The starting design was an antibody Fv modelled against a largely helical surface of small ribosomal subunit protein uS15 from Bacteroides thetaiotaomicron.

Target sequence: MYLDAAEKQEIFGKYGKSNSDTGSTEAQIALFSYRISHLTEHMKLNRKDYSTERALTMLVAKRRRLLNYLKDKDITRYRSIVKELGLRK

Starting design: VH: QVQLVQSGAEVKKPGSSVKVSCKASGGSFLHLVISWVRQAPGQGLEYLGWIYVYDGETKYNEKFKGRVTITADKSTSTAYMELSSLRSEDTAVYYCARGIKFGRIFLPLRYWGQGTMVTVSS VL: DVVMTQSPLSLPVTLGQPASISCRSSQSVLLSSGNSELYWFQQRPGQSPRRLIYKISNRDSGVPDRFSGSGSGTDFTLKISRVEAEDVGVYYCMQEDGLQVTFGQGTKLEIK

Structure prediction before any mutation:
């Protein structure tokens, strides 16, 4: 189990900002990044687990869409979350 | 369920060292931050340092500079805190606690071990 | 570095009455996704500490809703709306900046 429900809620609380903008985009990017990290490590040891490989590919695509959305909406928030999660390079 | 189980109580002489273990079970050991906190009898909580298990990065409270070493062993899911050059004022309960570290996300001290009493007396 | 100062240090309370614990930081706690956060812990007699509140006001799972956290800048408050017997213990605030962790001195809550 990567994160339990309480740990997920803690990440959402960390990125919460206001009632109108809870930071849910950043929280989702963070949660996807956490899952991607775990699945990436899994794939290093289980190269033929094709169902997990597909799930990883889908998560990477979902994260990219959220990052593009955030970049277009608020470049400062985008730069902040990219730096905080170490997503460059 | 997440659990942290610490090694048993120790009695030590001044000038010696102590090494307390903290075994984690439940959840992933990959992106854990393990922190060490102590509490002298009748006193408050005092932070010692943390280790990020993923890459071995450590940070220490400057007060303990040079006396505290925190390590982790991924194969046994166990973290360790070693305190050297013990003095009577190091008598305390030593706690480990775990949280999540991921990139620059730092969410420490969520789940606590049971504590390990270390008594330093001549 | 950061110093966390709690008041009062001793807090006798009548069962069913509210309780309020203050925490003051020597340095401002950042409100947005900055590097520092404010937390509250409970330590019941003979037990390990338990995290109650993270990021100023968020209750951890399993923490009763009679506990609430608030504050900003350098001033923070933990409130218990109706004190119960099980709330006896020592309460600590804590600040971390992603590198260092600093606890307040603790507030001992007792039932009169």
């Amino acid at each position: 189990m990567y994160l339990d429900a309480a740990e997920k809620q803690e990440i959402f609380g960390k990125y919460g900002k206001s009632n109108s903008d809870t930071g849910s985009t950043e929280a989702q990017i963070a949660l996807f990044s956490y899952r991607i990290s775990h699945l990436t490590e899994h794939m290093k040891l289980n190269r033929k687990d094709y169902s997990t490989e597909r799930a990883l590919t889908m998560l990477v695509a979902k994260r990219r869409r959220l990052l593009n959305y955030l970049k277009d909406k608020d470049i400062t928030r985008y730069r902040s979350i990219v730096k905080e999660l170490g997503l460059r390079k | 369920q997440v659990q942290l189980v610490q090694s048993g109580a120790e009695v030590k002489k001044p000038g010696s060292s102590v090494k307390v273990s903290c075994k984690a079970s439940g959840g992933s050991f990959l992106h854990l931050v393990i922190s060490w906190v102590r509490q002298a009898p009748g006193q408050g909580l005092e932070y010692l340092g943390w280790i990020y298990v993923y890459d071995g990065e450590t940070k220490y409270n400057e007060k303990f500079k040079g006396r505290v070493t925190i390590t982790a062993d991924k194969s046994t899911s166990t973290a360790y805190m070693e305190l050297s050059s013990l003095r009577s004022e190091d008598t305390a309960v030593y706690y480990c606690a775990r949280g999540i570290k991921f990139g620059r996300i730092f969410l420490p001290l969520r789940y606590w071990g049971q504590g390990t009493m270390v008594t330093v007396s001549s | 570095d950061v110093v966390m100062t709690q008041s009062p240090l001793s807090l006798p309370v009548t069962l069913g009455q509210p309780a309020s614990i203050s925490c003051r930081s020597s340095q401002s706690v950042l409100l947005s996704s900055g590097n520092s956060e404010l937390y509250w812990f409970q330590q019941r007699p003979g037990q390990s500490p338990r995290r109650l509140i993270y990021k100023i006001s968020n209750r951890d799972s399993g923490v009763p809703d009679r506990f609430s956290g608030s504050g900003s800048g350098t001033d923070f408050t933990l409130k218990i709306s109706r004190v119960e017997a099980e709330d006896v213990g020592v309460y600590y605030c804590m600040q971390e900046d992603g590198l260092q962790v600093t606890f307040g001195q603790g507030t001992k809550l007792e039932i009169k």

All structures and effects of substitutions were inferred by computation, not measured. Numbering is sequential along each chain; binder residues are marked VH or VL, and unmarked residues belong to the target.

CDR-H3 supplied much of the interface. VH Phe102 lay against Ser33, Tyr34, Ser37 and Leu85, and VH Ile105 against Lys14, Tyr15 and Leu85. In CDR-H1, VH Leu30 touched His38 and Glu41, while VH His31 hydrogen-bonded to Ser37. Salt bridges joined VH Arg98 to Glu7, and VH Arg110 and VL Arg51 to Glu10. This design was the first parent sequence, meaning the best so far, from which each candidate was made.

## Candidate 1

With VH Y54N + VL S33E+K55Q+N58L, predicted binding stayed about level, and the parent sequence was kept. VL Glu33 gained a salt bridge to Lys83, VL Leu58 settled against Gly13, and VL Gln55 still touched Lys14. VH Asn54 lost the tyrosine's faint contact with Glu41, and CDR-H3 lost some packing, so gains and losses may have cancelled.

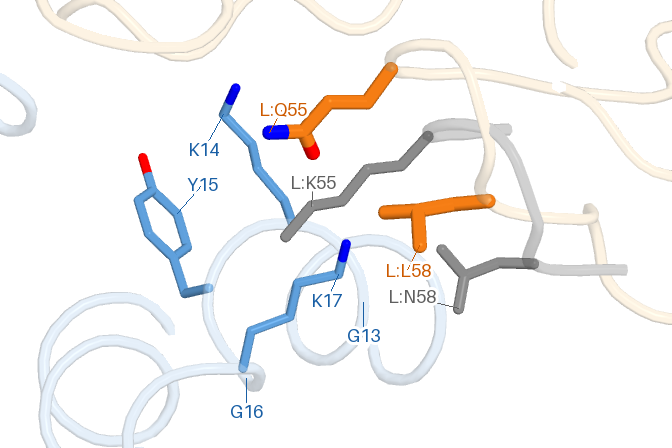
VL K55Q+N58L beside target Gly13 and Lys14, with old side chains gray, new ones orange and target residues blue. Dashes in these pictures mark polar contacts in a single prediction; only those that persist from model to model count as bonds in the text.

## Candidate 2

For VH I105W + VL K55Y, binding was expected to be weaker than the parent sequence's. Both original residues had touched Lys14, and two bulky rings may have crowded that spot, but the complex could not be modelled reliably.

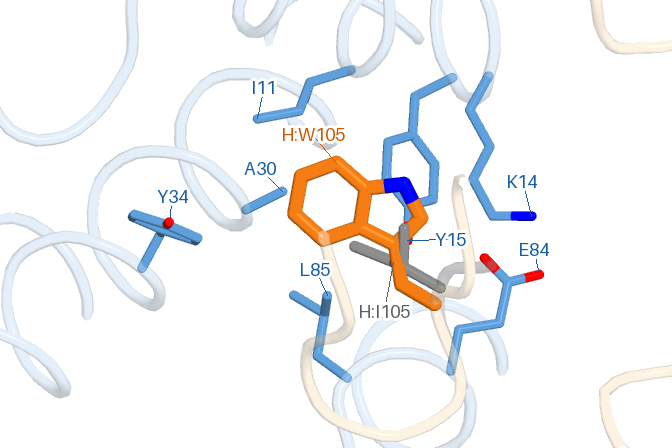
VH I105W near target Lys14, Tyr15 and Leu85.

## Candidate 3

VH S28Y+L30T seemed to enhance predicted affinity, and both substitutions were carried forward. VH Ser28 had only grazed Met1 and His38, whereas the tyrosine rested against Tyr2 and His38. VH Thr30 kept the leucine's contact with Glu41 but not with His38. The broad ring plausibly buried more surface, although neither change was tested alone.

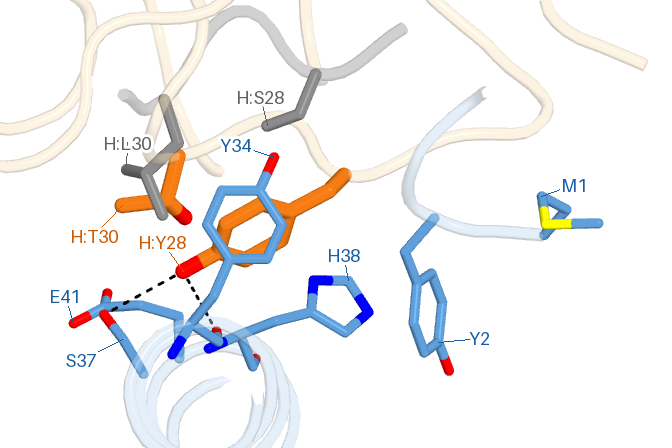
VH S28Y+L30T near target Tyr2, His38 and Glu41.

## Candidate 4

With VH F29V+T30L+I100L + VL G34I, predicted binding went up, giving a new parent sequence. The restored VH Leu30 regained His38, and VL Ile34 reached Glu84, where glycine had made no lasting contact. VH Leu100 touched Leu3 and Glu7 as isoleucine had, and VH Val29 brushed Met1. The binder also shifted, and VH Tyr54 gained a hydrogen bond to Glu41, so no single substitution could take the credit.

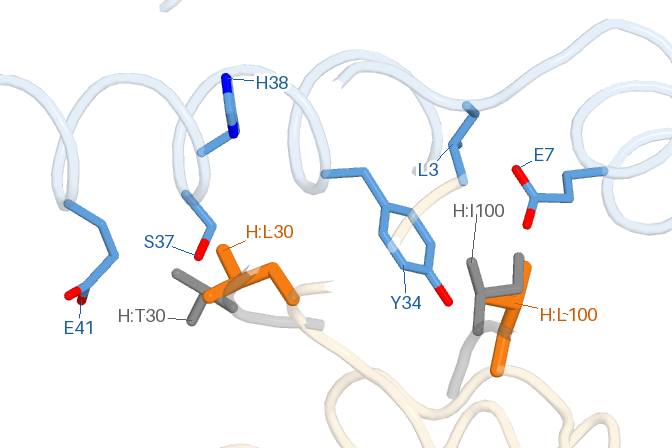
VH T30L+I100L near target Leu3, Glu7, His38 and Glu41.

## Candidate 5

For VH Y28S+F102L, expected binding was far weaker than the parent sequence's. VH Tyr28 had by then covered Met1, Tyr2, Leu3 and Tyr34; serine hydrogen-bonded to Tyr34 but gave up Tyr2 and Leu3. VH Leu102 kept Tyr34 and found Ile11, but lost Ser33, Ser37 and Leu85. The smaller side chains apparently could not replace the two rings.

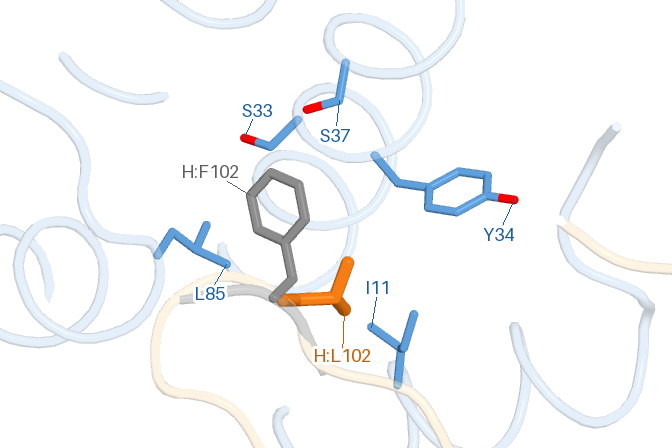
VH F102L near target Ile11, Tyr34 and Leu85.

## Candidate 6

VH H31F+Y111M + VL I34H+S61W appeared to diminish predicted affinity sharply, and no dependable binding geometry emerged. Phenylalanine could not supply the side-chain hydrogen bond that VH His31 had made to Ser37, which was one possible cause. VL Ile34 had also rested on Glu84, while the other two positions had only skimmed the target.

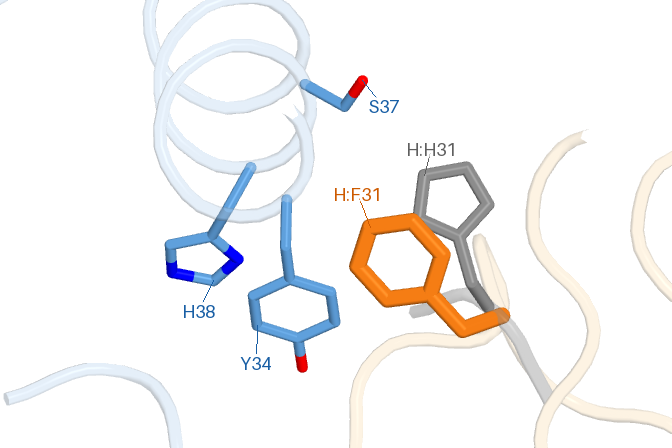
VH H31F near target Tyr34, Ser37 and His38.

## Candidate 7

With VH Y28S+L100V+F102L+R104L, predicted binding fell steeply, and the binder's placement was uncertain. Besides removing two rings from Tyr34, the candidate shortened the side chain facing Leu3 and Glu7 and replaced VH Arg104, which had lain along Lys83 and Glu84. Their separate costs remained unknown.

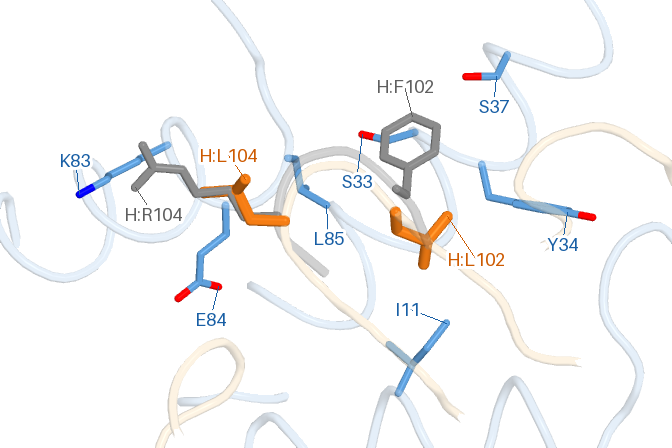
VH F102L+R104L near target Tyr34, Lys83 and Glu84.

## Candidate 8

For VH Y28S + VL S33N, binding was expected to be far weaker than the parent sequence's. VH Ser28 kept Met1 and hydrogen-bonded to His38, but lost the tyrosine's contacts with Tyr2, Leu3 and Tyr34. VL position 33 made no stable contact before or after, leaving the missing ring as the likelier, though unproven, cause.

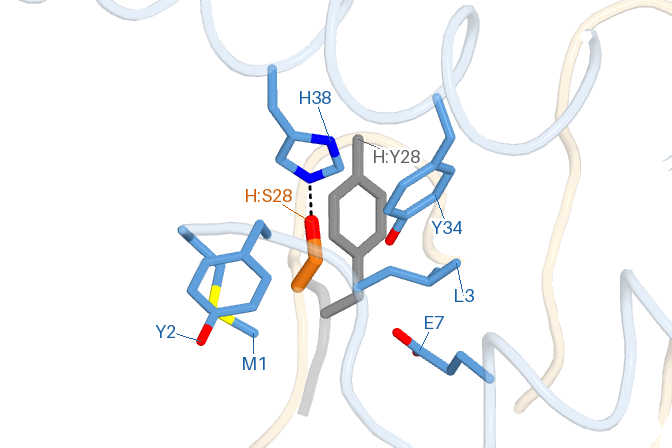
VH Y28S near target Met1, Tyr2, Leu3 and Tyr34.

## Candidate 9

VH I105L seemed to enhance predicted affinity greatly, and it entered the parent sequence. Leucine retained the contacts with Lys14, Tyr15 and Leu85 and added Tyr34. New hydrogen bonds linked the VH Lys101 backbone to Tyr34, and VL Tyr54 and VL Asn58 to the backbones of Glu10 and Gly13, respectively. Leucine matches isoleucine in size but branches one carbon farther out, so a better fit of shape probably explained the gain.

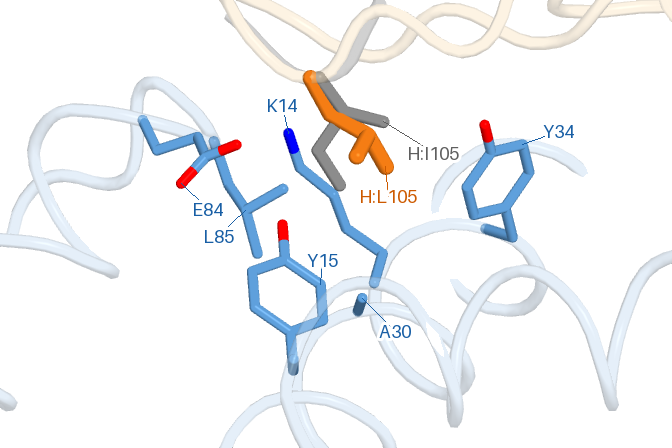
VH I105L near target Lys14, Tyr15, Tyr34 and Leu85.

## Candidate 10

With VH F102T+L105T, predicted binding went down sharply. Both threonines hydrogen-bonded to Glu84, and VH Thr102 also to Tyr15, but neither touched Leu85, and VH Thr105 lost all of the leucine's packing. Polar groups must shed water to pair up, so the new bonds probably repaid little of the lost hydrophobic burial.

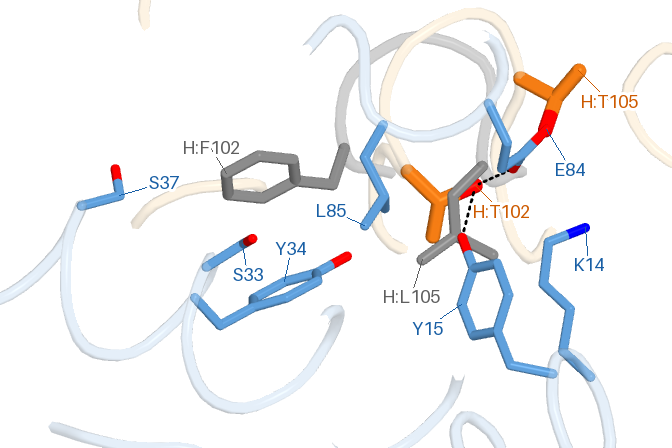
VH F102T+L105T near target Tyr15, Tyr34, Glu84 and Leu85.

## Candidate 11

For VL Y54H+N58H, expected binding was weaker than the parent sequence's. VL His54 still touched Glu10, but VL His58 scarcely reached Gly13, and both hydrogen bonds to the target backbone disappeared. Histidine can form such bonds, but presumably lacked the reach or angle here. VH Tyr28 also lost much of its packing.

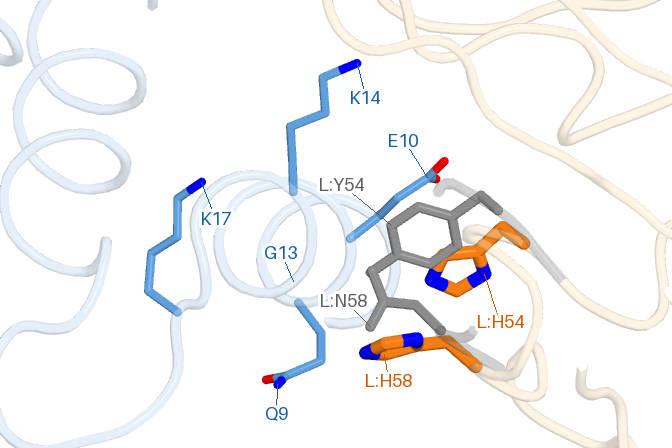
VL Y54H+N58H near target Glu10 and Gly13.

## Candidate 12

VH L107N appeared to diminish predicted affinity greatly. Leucine had lain against Glu10 and Lys14; asparagine hydrogen-bonded to Glu10 but lost Lys14. The binder shifted, and VH Tyr28 left Leu3 and Tyr34. Glutamate and lysine have nonpolar stems beneath their charged tips, which may explain why leucine suited this site.

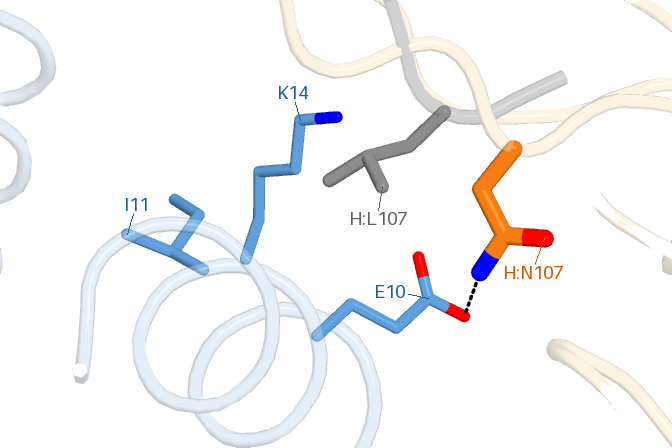
VH L107N near target Glu10, Ile11 and Lys14.

## Candidate 13

With VH Y54N+F102M+R104D + VL E37Y, predicted binding dropped heavily, and no trustworthy complex was obtained. The candidate replaced the tyrosine bonded to Glu41, the VH Phe102 ring, and the VL glutamate that formed a salt bridge with Lys14. VH Asp104 might have eased repulsion from Lys83 only to meet it from Glu84, but there were no contacts to confirm this.

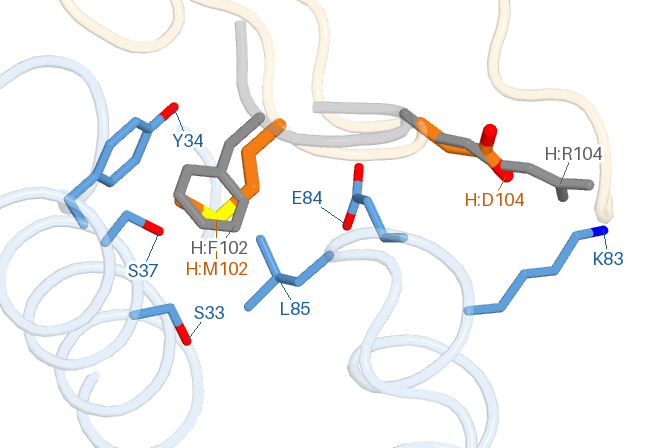
VH F102M+R104D near target Tyr34, Lys83 and Glu84.

## Candidate 14

For VH Y28S+L105I, binding was expected to be far weaker than the parent sequence's. Both positions had reverted to their starting residues. VH Ser28 made only glancing contacts where the ring had packed, and VH Ile105 lost Lys14 and Tyr34, consistent with leucine's earlier advantage.

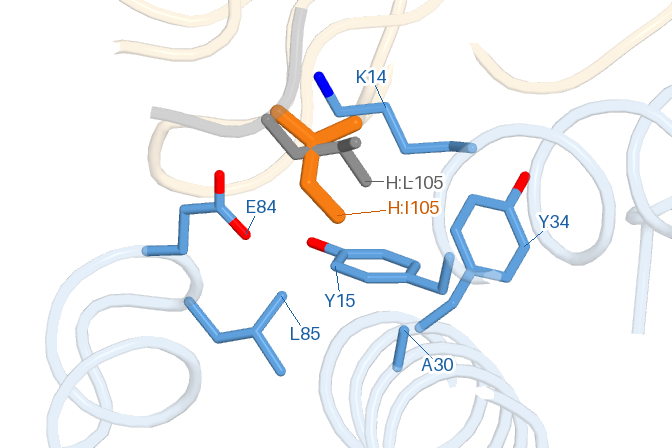
VH L105I near target Lys14, Tyr15 and Tyr34.

## Candidate 15

VH F102L seemed to diminish predicted affinity. Leucine kept Ser33 and Tyr34 but lost Ser37 and Leu85, and the salt bridge between VH Arg98 and Glu7 disappeared. Made alone, this substitution suggested that the site needed the ring's breadth as well as its hydrophobicity.

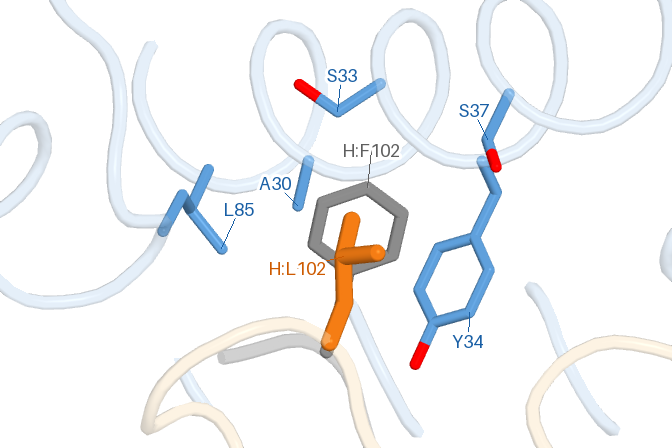
VH F102L near target Ser33, Tyr34, Ser37 and Leu85.

## The final design

Candidate 9 was best overall, with far stronger predicted binding than the starting design. It carried VH S28Y+F29V+I100L+I105L + VL G34I.

Final design: VH: QVQLVQSGAEVKKPGSSVKVSCKASGGYVLHLVISWVRQAPGQGLEYLGWIYVYDGETKYNEKFKGRVTITADKSTSTAYMELSSLRSEDTAVYYCARGLKFGRLFLPLRYWGQGTMVTVSS VL: DVVMTQSPLSLPVTLGQPASISCRSSQSVLLSSINSELYWFQQRPGQSPRRLIYKISNRDSGVPDRFSGSGSGTDFTLKISRVEAEDVGVYYCMQEDGLQVTFGQGTKLEIK

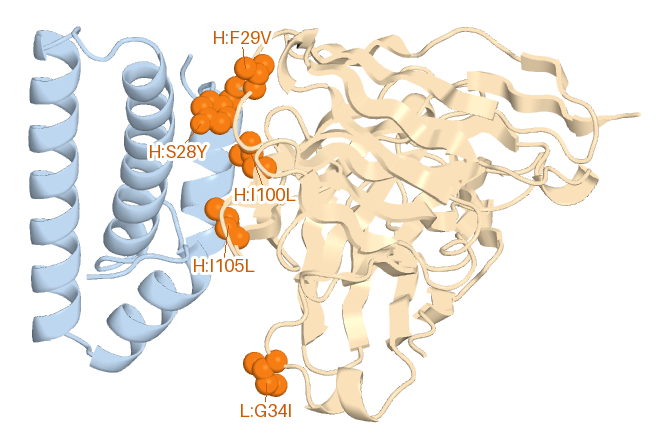
The final complex, with the target pale blue, the binder pale orange and side chains that differ from the start as orange spheres.

The predictions favored closely fitted hydrophobic side chains in CDR-H3. Single substitutions supported VH Phe102 and VH Leu105 against Tyr34 and Leu85, and VH Leu107 across Glu10 and Lys14. Combined substitutions pointed, less directly, to an aromatic VH Tyr28 over the target's N-terminus and to hydrogen bonding by VH His31, VL Tyr54 and VL Asn58. The predictions disfavored shrinking the rings at VH 28 and 102, isoleucine or possibly a bulky ring at VH 105, and trading nonpolar CDR-H3 packing for small polar residues, even when these formed new hydrogen bonds.